# Antibody replacements against a YjbQ family protein

Target, a YjbQ family protein from Spirochaetota: MTKISINTLKNENIIDITDKVNEEIAKNKMTEGEIFLYLPHTTCALVVTEKTDSAYKYDFLKASKEMVKNYAFKHVGGNGEAHFKAAVFGTSRNLIVSNGKLLLGEWQGIFLVEFDGPRNREIMIKFRA

Starting antibody Fv, numbered sequentially along each chain: VH: DVQLKQSGPGLVQPSQSLSITCTVSGFSLTSDSVHWVRQSPGKGLEWLGVIRNNGITAYNAAFISRLTISKDNSKSQVFFKMNSLQANDTGIYYCGREYSVDPMSYWGQGTSVTVSS VL: DIQMTQTTSSLSASLGDRVTISCRASQDIDGSLNWYQQKPDGTVKLLIYYSKLLQSGVPSRFSGSGSGTDYSLTISNLEQEDIATYFCQQSYNSRYTFGGGTKLEIK

This is the structural model for those sequences.
């Protein structure tokens, strides 16, 4: 098992981690198989989504904010919104490795979504051949 | 309509405190963050700090020892207080709205501050 | 801190001209570059966000371009109302920093 560490720089952000994951696949020397990505965090998420239009990443975060704007969260820490969004979008992904890298469609990337930054975030990676 | 209205004094004596109130309408302080920037003749625009929707603050390191940002969500007011003003603190001070990842798309009208010797 | 540089501090142009204002960041900011217009009365308005996206209500004669460290604002078909100072600003992190501004005057 290996991990990726990312320091997020602002309260909300969406960060393309595709290259970082492919680097770990190369270090593991996996050519074919499965990879399991897991966030041991409650306020950030992993998503596979459209990568070619930077404006969409912006839209993703704004839309996620609109999704919850009418809720009166009572969580003591004040970040209940972030916990909820992370749970909705999910904290883990199973992905396919082919030809030594993530098997992704032309329009796909794998992203870390920060909902309660700035923070240090760890992404756990398990390889299954 | 999103609006940010600023109040506060224009003339301040050296070593005194500056207080500015930013009263907002068209959005909720429990949803959005408010940033403070100033514009000075010598340094242009400088970011000073932020108060987030959940009340967490962050400050420019150069100002952290003398700057406090607070808010009253029910009154839709953000409070800016800076102590120990000197002549180089002369400038125009702005509050501005951040919504999610939108930059400061809406600014207050500015508060002109002169620190006289 | 990420330093933002606008090397041209003032610029004169004629009505109808095409004007380009440059901005350079001290590091790659991944397109997180915004442009603001400050009118002579001090009011500030967002024009362009995320380097290229036009803010609602801003005329289409304004456009943004660039990537990495180098960005520009272009005003086509310059109009009298475009007399202002233009600032770039990075939002790559929450510690916003601004360029020194470019004052645009009409001949």

Every structure and binding outcome here is computed, and none is measured.

## The heavy-chain loops and the target's helices

Heavy D32 lies at the edge of contact with target K65. Does heavy D32N reduce the hold on the target?

Prediction: Yes, the hold is greatly reduced, and the starting design remains the baseline. No reliable binding pose emerges. Asparagine keeps aspartate's size but drops its charge, suggesting that attraction to the lysine matters even without close contact.

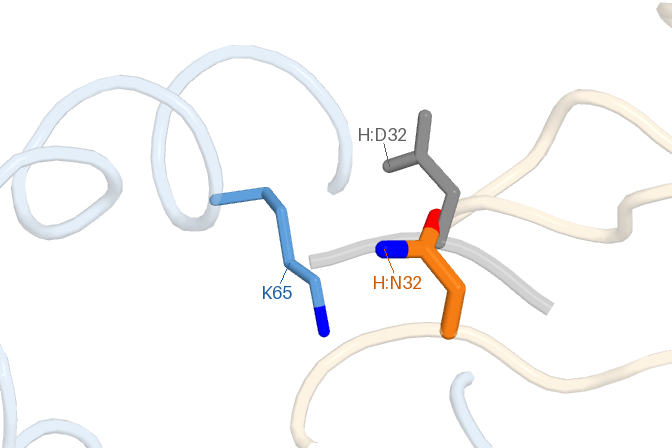
Heavy D32N near target K65, with the old side chain gray, the new one orange and the target blue. In every panel, a dashed line is a polar contact in that particular model; the description keeps to bonds found in a majority of the models.

Heavy V101 rests against target Y58 and L61, its backbone hydrogen-bonding to that tyrosine, while light N93 touches target L9. Should heavy V101T with light N93L boost binding?

Prediction: No, expect a steep decline. The mutant cannot be placed with confidence. Threonine's hydroxyl may suit this hydrophobic patch poorly, though either replacement could be responsible.

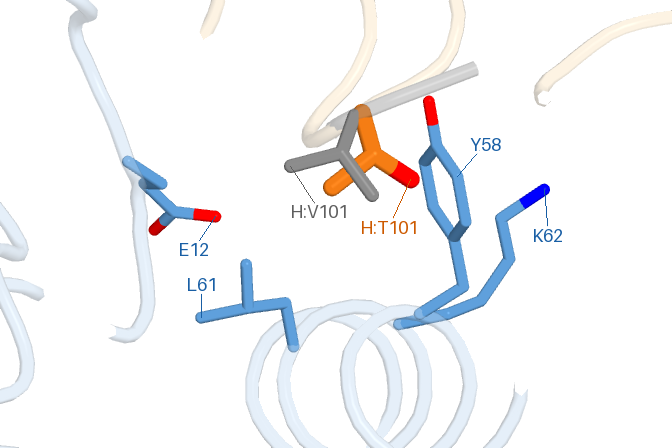
Heavy V101T with target E12, Y58, L61 and K62.

Heavy N53 grazes target K65 and E81, and heavy P103 grazes target Y58. Is the mutant with heavy N53Y and P103R a poorer binder than the baseline?

Prediction: Yes, a far poorer binder, with no dependable pose. Added bulk or the loss of proline's rigidity might disturb the loops, but these faint contacts do not settle the cause.

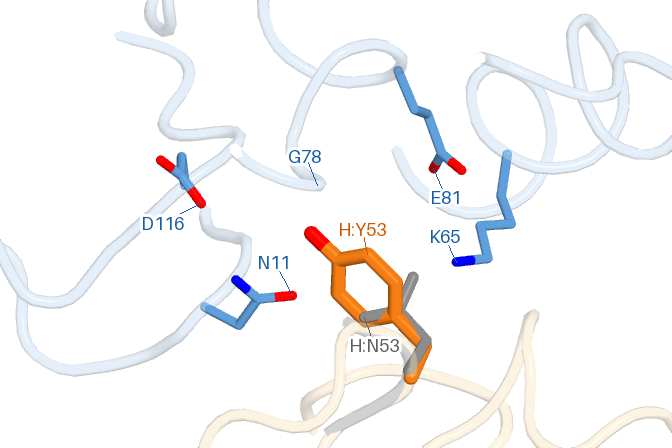
Heavy N53Y laid onto the baseline's pose, with target N11, K65, G78, E81 and D116.

Heavy V101 contacts target Y58 and L61, while heavy D102 hydrogen-bonds to target Y58 and forms a salt bridge with target K62. Is binding diminished by heavy V101T with D102G?

Prediction: Yes, severely diminished. The bound arrangement is again uncertain. Glycine cannot form the salt bridge and may loosen the loop. Heavy V101T is also suspect, but is never tested alone.

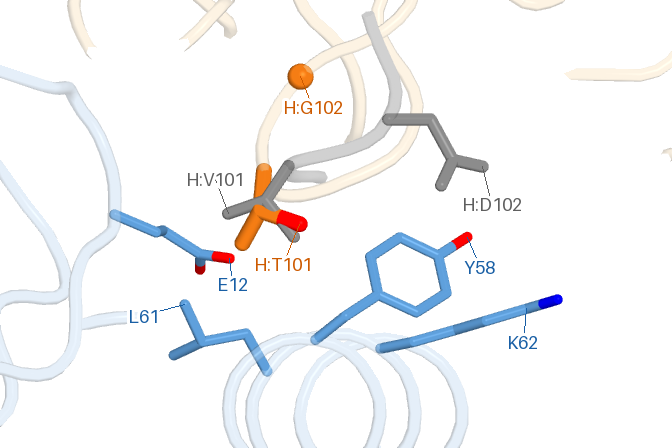
Heavy V101T and D102G with target E12, Y58, L61 and K62.

## CDR-H2 and the surrounding loops

Heavy R52, in CDR-H2, leans on target N11. Does heavy R52H reduce the hold?

Prediction: No, the hold becomes much firmer, and this mutant becomes the baseline. Histidine meets both target N11 and P118, while heavy N54 gains hydrogen bonds to the backbone and side chain of target D116. A shorter, mostly neutral residue probably lets the loop settle closer.

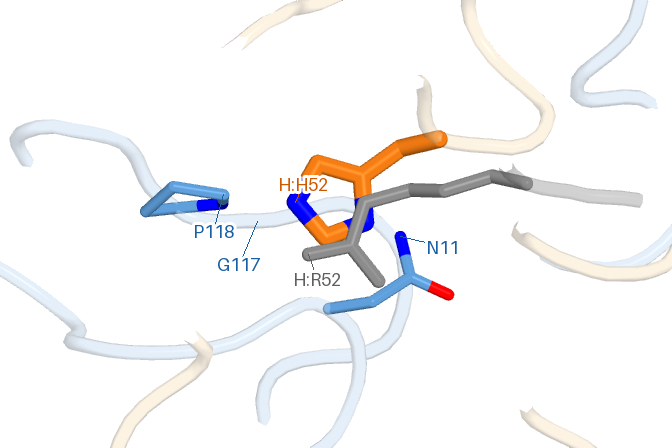
Heavy R52H with target N11, G117 and P118.

Heavy H52 now touches target N11 and P118, and light N93 touches target L9. Should heavy H52R with light N93S boost binding?

Prediction: No, expect a large decline. Arginine keeps only target N11, and serine merely brushes target L9 and K10. Heavy D32 loses a salt bridge to target K65, and heavy N53 and N54 lose hydrogen bonds to target N11 and the D116 backbone, respectively. Given the previous mutant, arginine is the likelier cause.

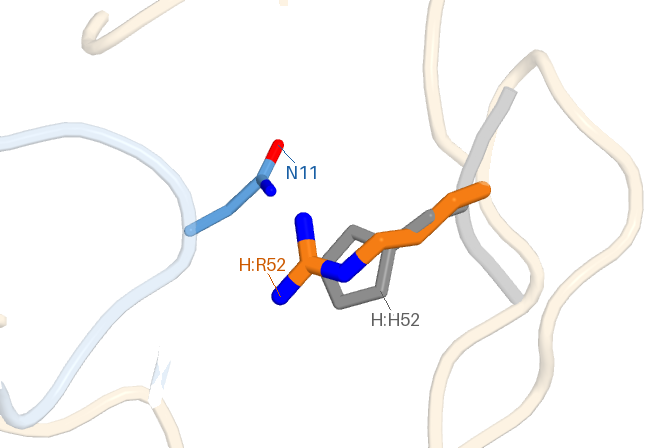
Heavy H52R near target N11, with the baseline laid onto the new pose.

Heavy T30 touches target G78. Heavy S100 hydrogen-bonds to target E12 and the target L61 backbone, and lies against target K65. Do heavy T30L and S100L together make a poorer binder than the baseline?

Prediction: Yes, a poorer binder. Heavy L30 scarcely reaches target G78, and heavy L100 contacts target L61, K62 and K65 without serine's hydrogen bonds. Heavy I56 gains target P118, but heavy Y99 loses packing against target K62 and E66. The added hydrophobic contact may not repay these losses.

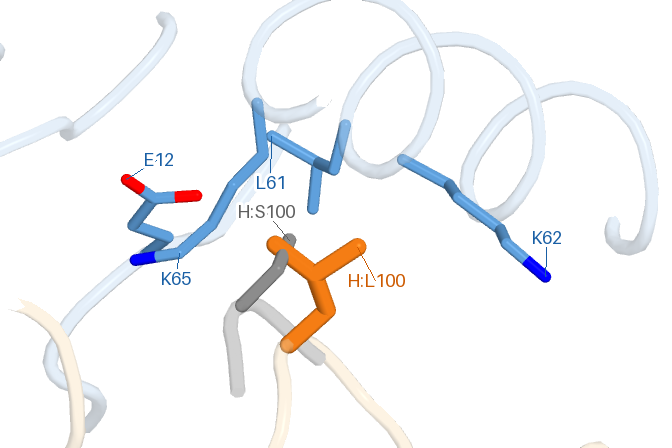
Heavy S100L with target E12, L61, K62 and K65.

With heavy H52 against target N11 and P118, and light N93 against target L9, is binding diminished by heavy H52L plus light N93T?

Prediction: No, it is essentially undiminished, and the baseline stays. Threonine keeps target L9, leucine only skims target G117 and P118, and heavy N54 gains a hydrogen bond to the target G117 backbone. Avoiding arginine may therefore matter more than histidine's own contacts.

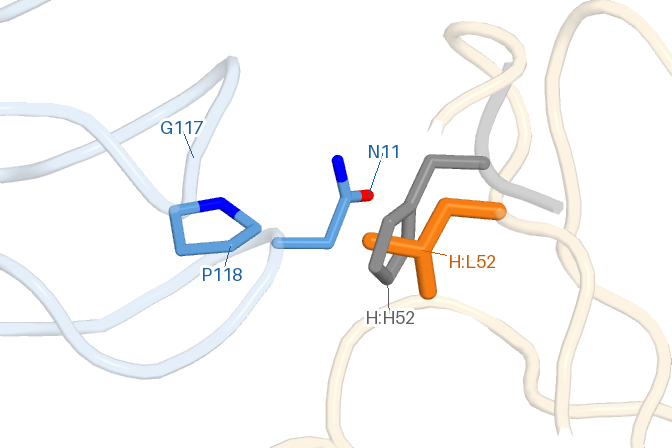
Heavy H52L with target N11, G117 and P118.

## Contacts across both chains

Heavy T30 touches target G78, and light S94 shares a backbone-to-backbone hydrogen bond with target L9. Does heavy T30L with light S94Y reduce the hold?

Prediction: Yes, the hold is reduced. Tyrosine reaches target P118 but gives up the backbone bond, perhaps because its bulk shifts CDR-L3. Leucine again hardly meets target G78, so both replacements remain suspect.

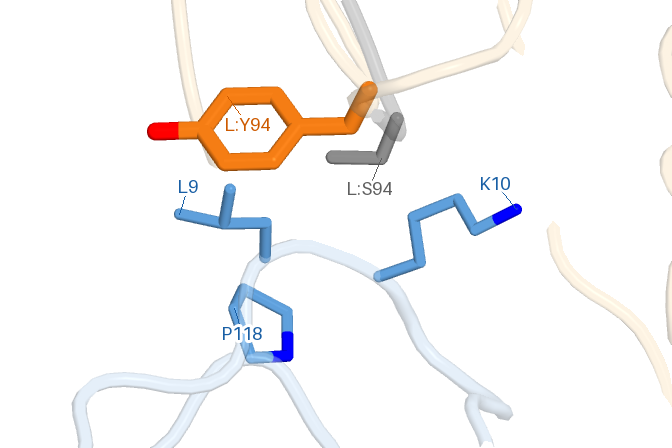
Light S94Y with target L9, K10 and P118.

Heavy S31 hydrogen-bonds to target E81 and, through its backbone, to target K65. Heavy Y99 lies along target K62, K65 and E66, hydrogen-bonding to the glutamate. Should heavy S31Y with Y99H boost binding?

Prediction: No, expect a decline. Both new residues contact target K65, but the bonds to both glutamates disappear, as does the packing on target K62 and E66. The original hydroxyls are probably better placed for these acidic partners.

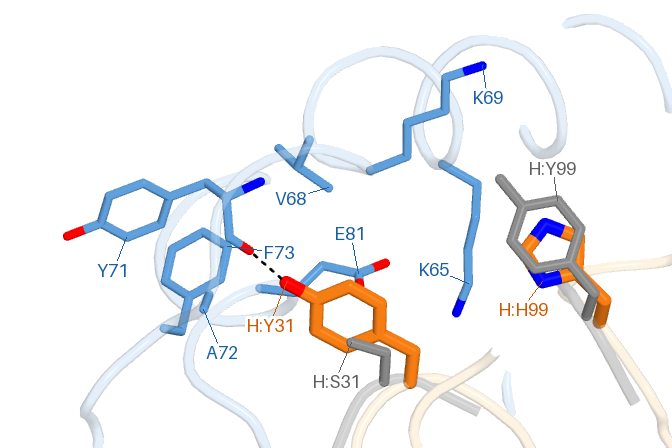
Heavy S31Y and Y99H with target residues including K65, K69 and E81.

Heavy H52 contacts target N11 and P118, whereas light S32 has no consistent target partner. Is heavy H52Q with light S32L a poorer binder than the baseline?

Prediction: No, a roughly equivalent binder, and neither replacement is kept. Glutamine hydrogen-bonds to the target G117 backbone, and leucine brushes target K10. Heavy position 52 seems to accept several neutral side chains.

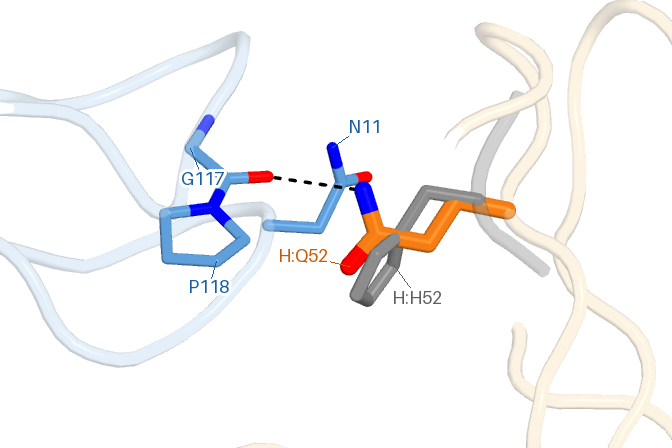
Heavy H52Q with target N11, G117 and P118.

Light S91 hydrogen-bonds to target K10 through its backbone. Is binding diminished by light S91G?

Prediction: No, it is about the same, and the baseline stays. The bond survives, as it needs no side chain, which probably explains the tolerance. Light S94 adds a hydrogen bond to the target L9 backbone without evident benefit.

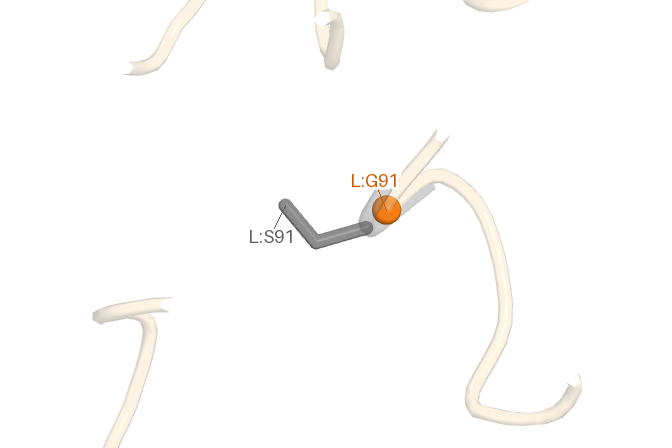
Light S91G, with no target residue near enough to draw.

Heavy N54 hydrogen-bonds to the backbone and side chain of target D116, and heavy Y99 spans target K62, K65 and E66. Does heavy N54Y with Y99L reduce the hold?

Prediction: Yes, the hold is sharply reduced, leaving no trustworthy pose. Tyrosine probably cannot reproduce the compact amide's bonds, and leucine has no hydroxyl for target E66. Their separate costs are unknown.

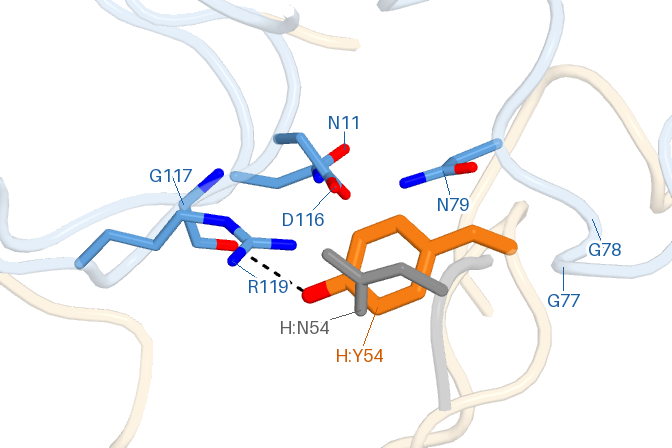
Heavy N54Y with target residues including N11, D116, G117 and R119.

## The loops around target K10, N11 and S54

Neither light K52, in CDR-L2, nor light Y96, in CDR-L3, keeps contact with the target. Should light K52F with Y96E boost binding?

Prediction: Yes, a boost is likely, and both replacements join the baseline. Light E96 and heavy E98 each gain a salt bridge to target K10, while phenylalanine just grazes target A55. Contact with target P118 passes from heavy H52 to heavy I56. Charge pairing is a plausible explanation, although neither replacement is isolated.

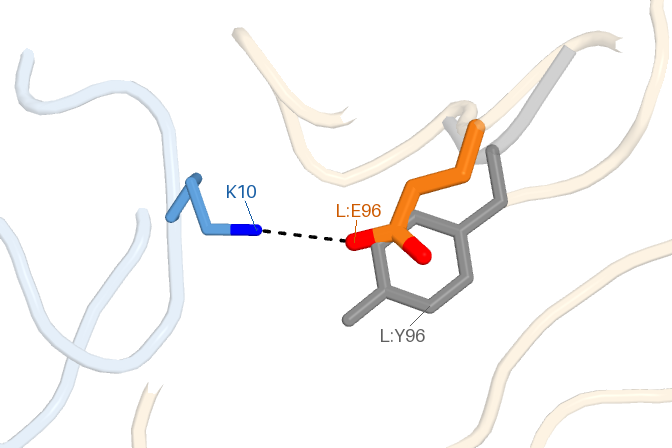
Light Y96E with target K10.

Heavy S33 only brushes target N11, and light G31 makes no lasting target contact. Is heavy S33D with light G31H a poorer binder than the baseline?

Prediction: No, it is a better binder, and both replacements are kept. Aspartate settles against target N11 and histidine against target S54. Light D30 gains a hydrogen bond to target S54, heavy S31 gains one to target K65, and heavy H52 regains target P118. The larger polar side chains may together fill gaps at the interface.

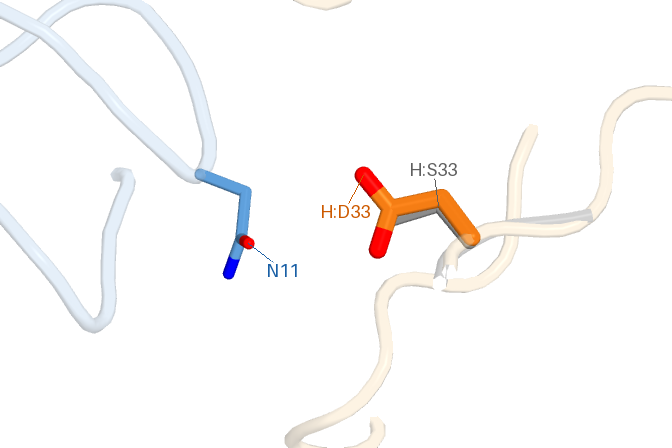
Heavy S33D with target N11.

## The whole interface

The best design carries heavy S33D and R52H with light G31H, K52F and Y96E, and is predicted to bind far better than the start, in a confidently modelled pose.

Its sequence: VH: DVQLKQSGPGLVQPSQSLSITCTVSGFSLTSDDVHWVRQSPGKGLEWLGVIHNNGITAYNAAFISRLTISKDNSKSQVFFKMNSLQANDTGIYYCGREYSVDPMSYWGQGTSVTVSS VL: DIQMTQTTSSLSASLGDRVTISCRASQDIDHSLNWYQQKPDGTVKLLIYYSFLLQSGVPSRFSGSGSGTDYSLTISNLEQEDIATYFCQQSYNSRETFGGGTKLEIK

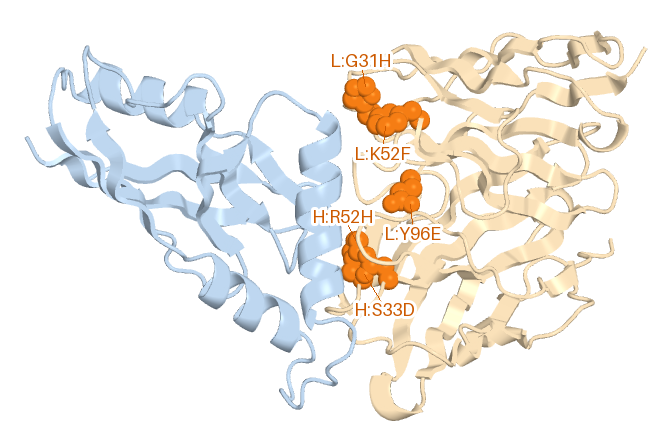
The final complex, with the target pale blue, the binder pale orange and side chains that differ from the start as orange spheres.

Along the target helix, the predictions favor hydrophobic heavy V101 against target Y58 and L61, acidic heavy D32 and D102 opposite target K65 and K62, and aromatic heavy Y99 bonding to target E66.

At the target's loops, they favor acidic light E96 and heavy E98 around target K10, and compact polar residues at heavy N54, heavy S100 and light S94 for target D116, E12 and L9, respectively. Heavy position 52 appears to suit histidine, leucine or glutamine, while heavy D33 and light H31 are favored as a pair.

The predictions most directly disfavor arginine at heavy 52 and neutralizing heavy D32 to asparagine. Less certainly, because the replacements come in pairs, they discourage altering heavy 99 to 103 or exchanging small polar contact residues for bulky hydrophobic ones.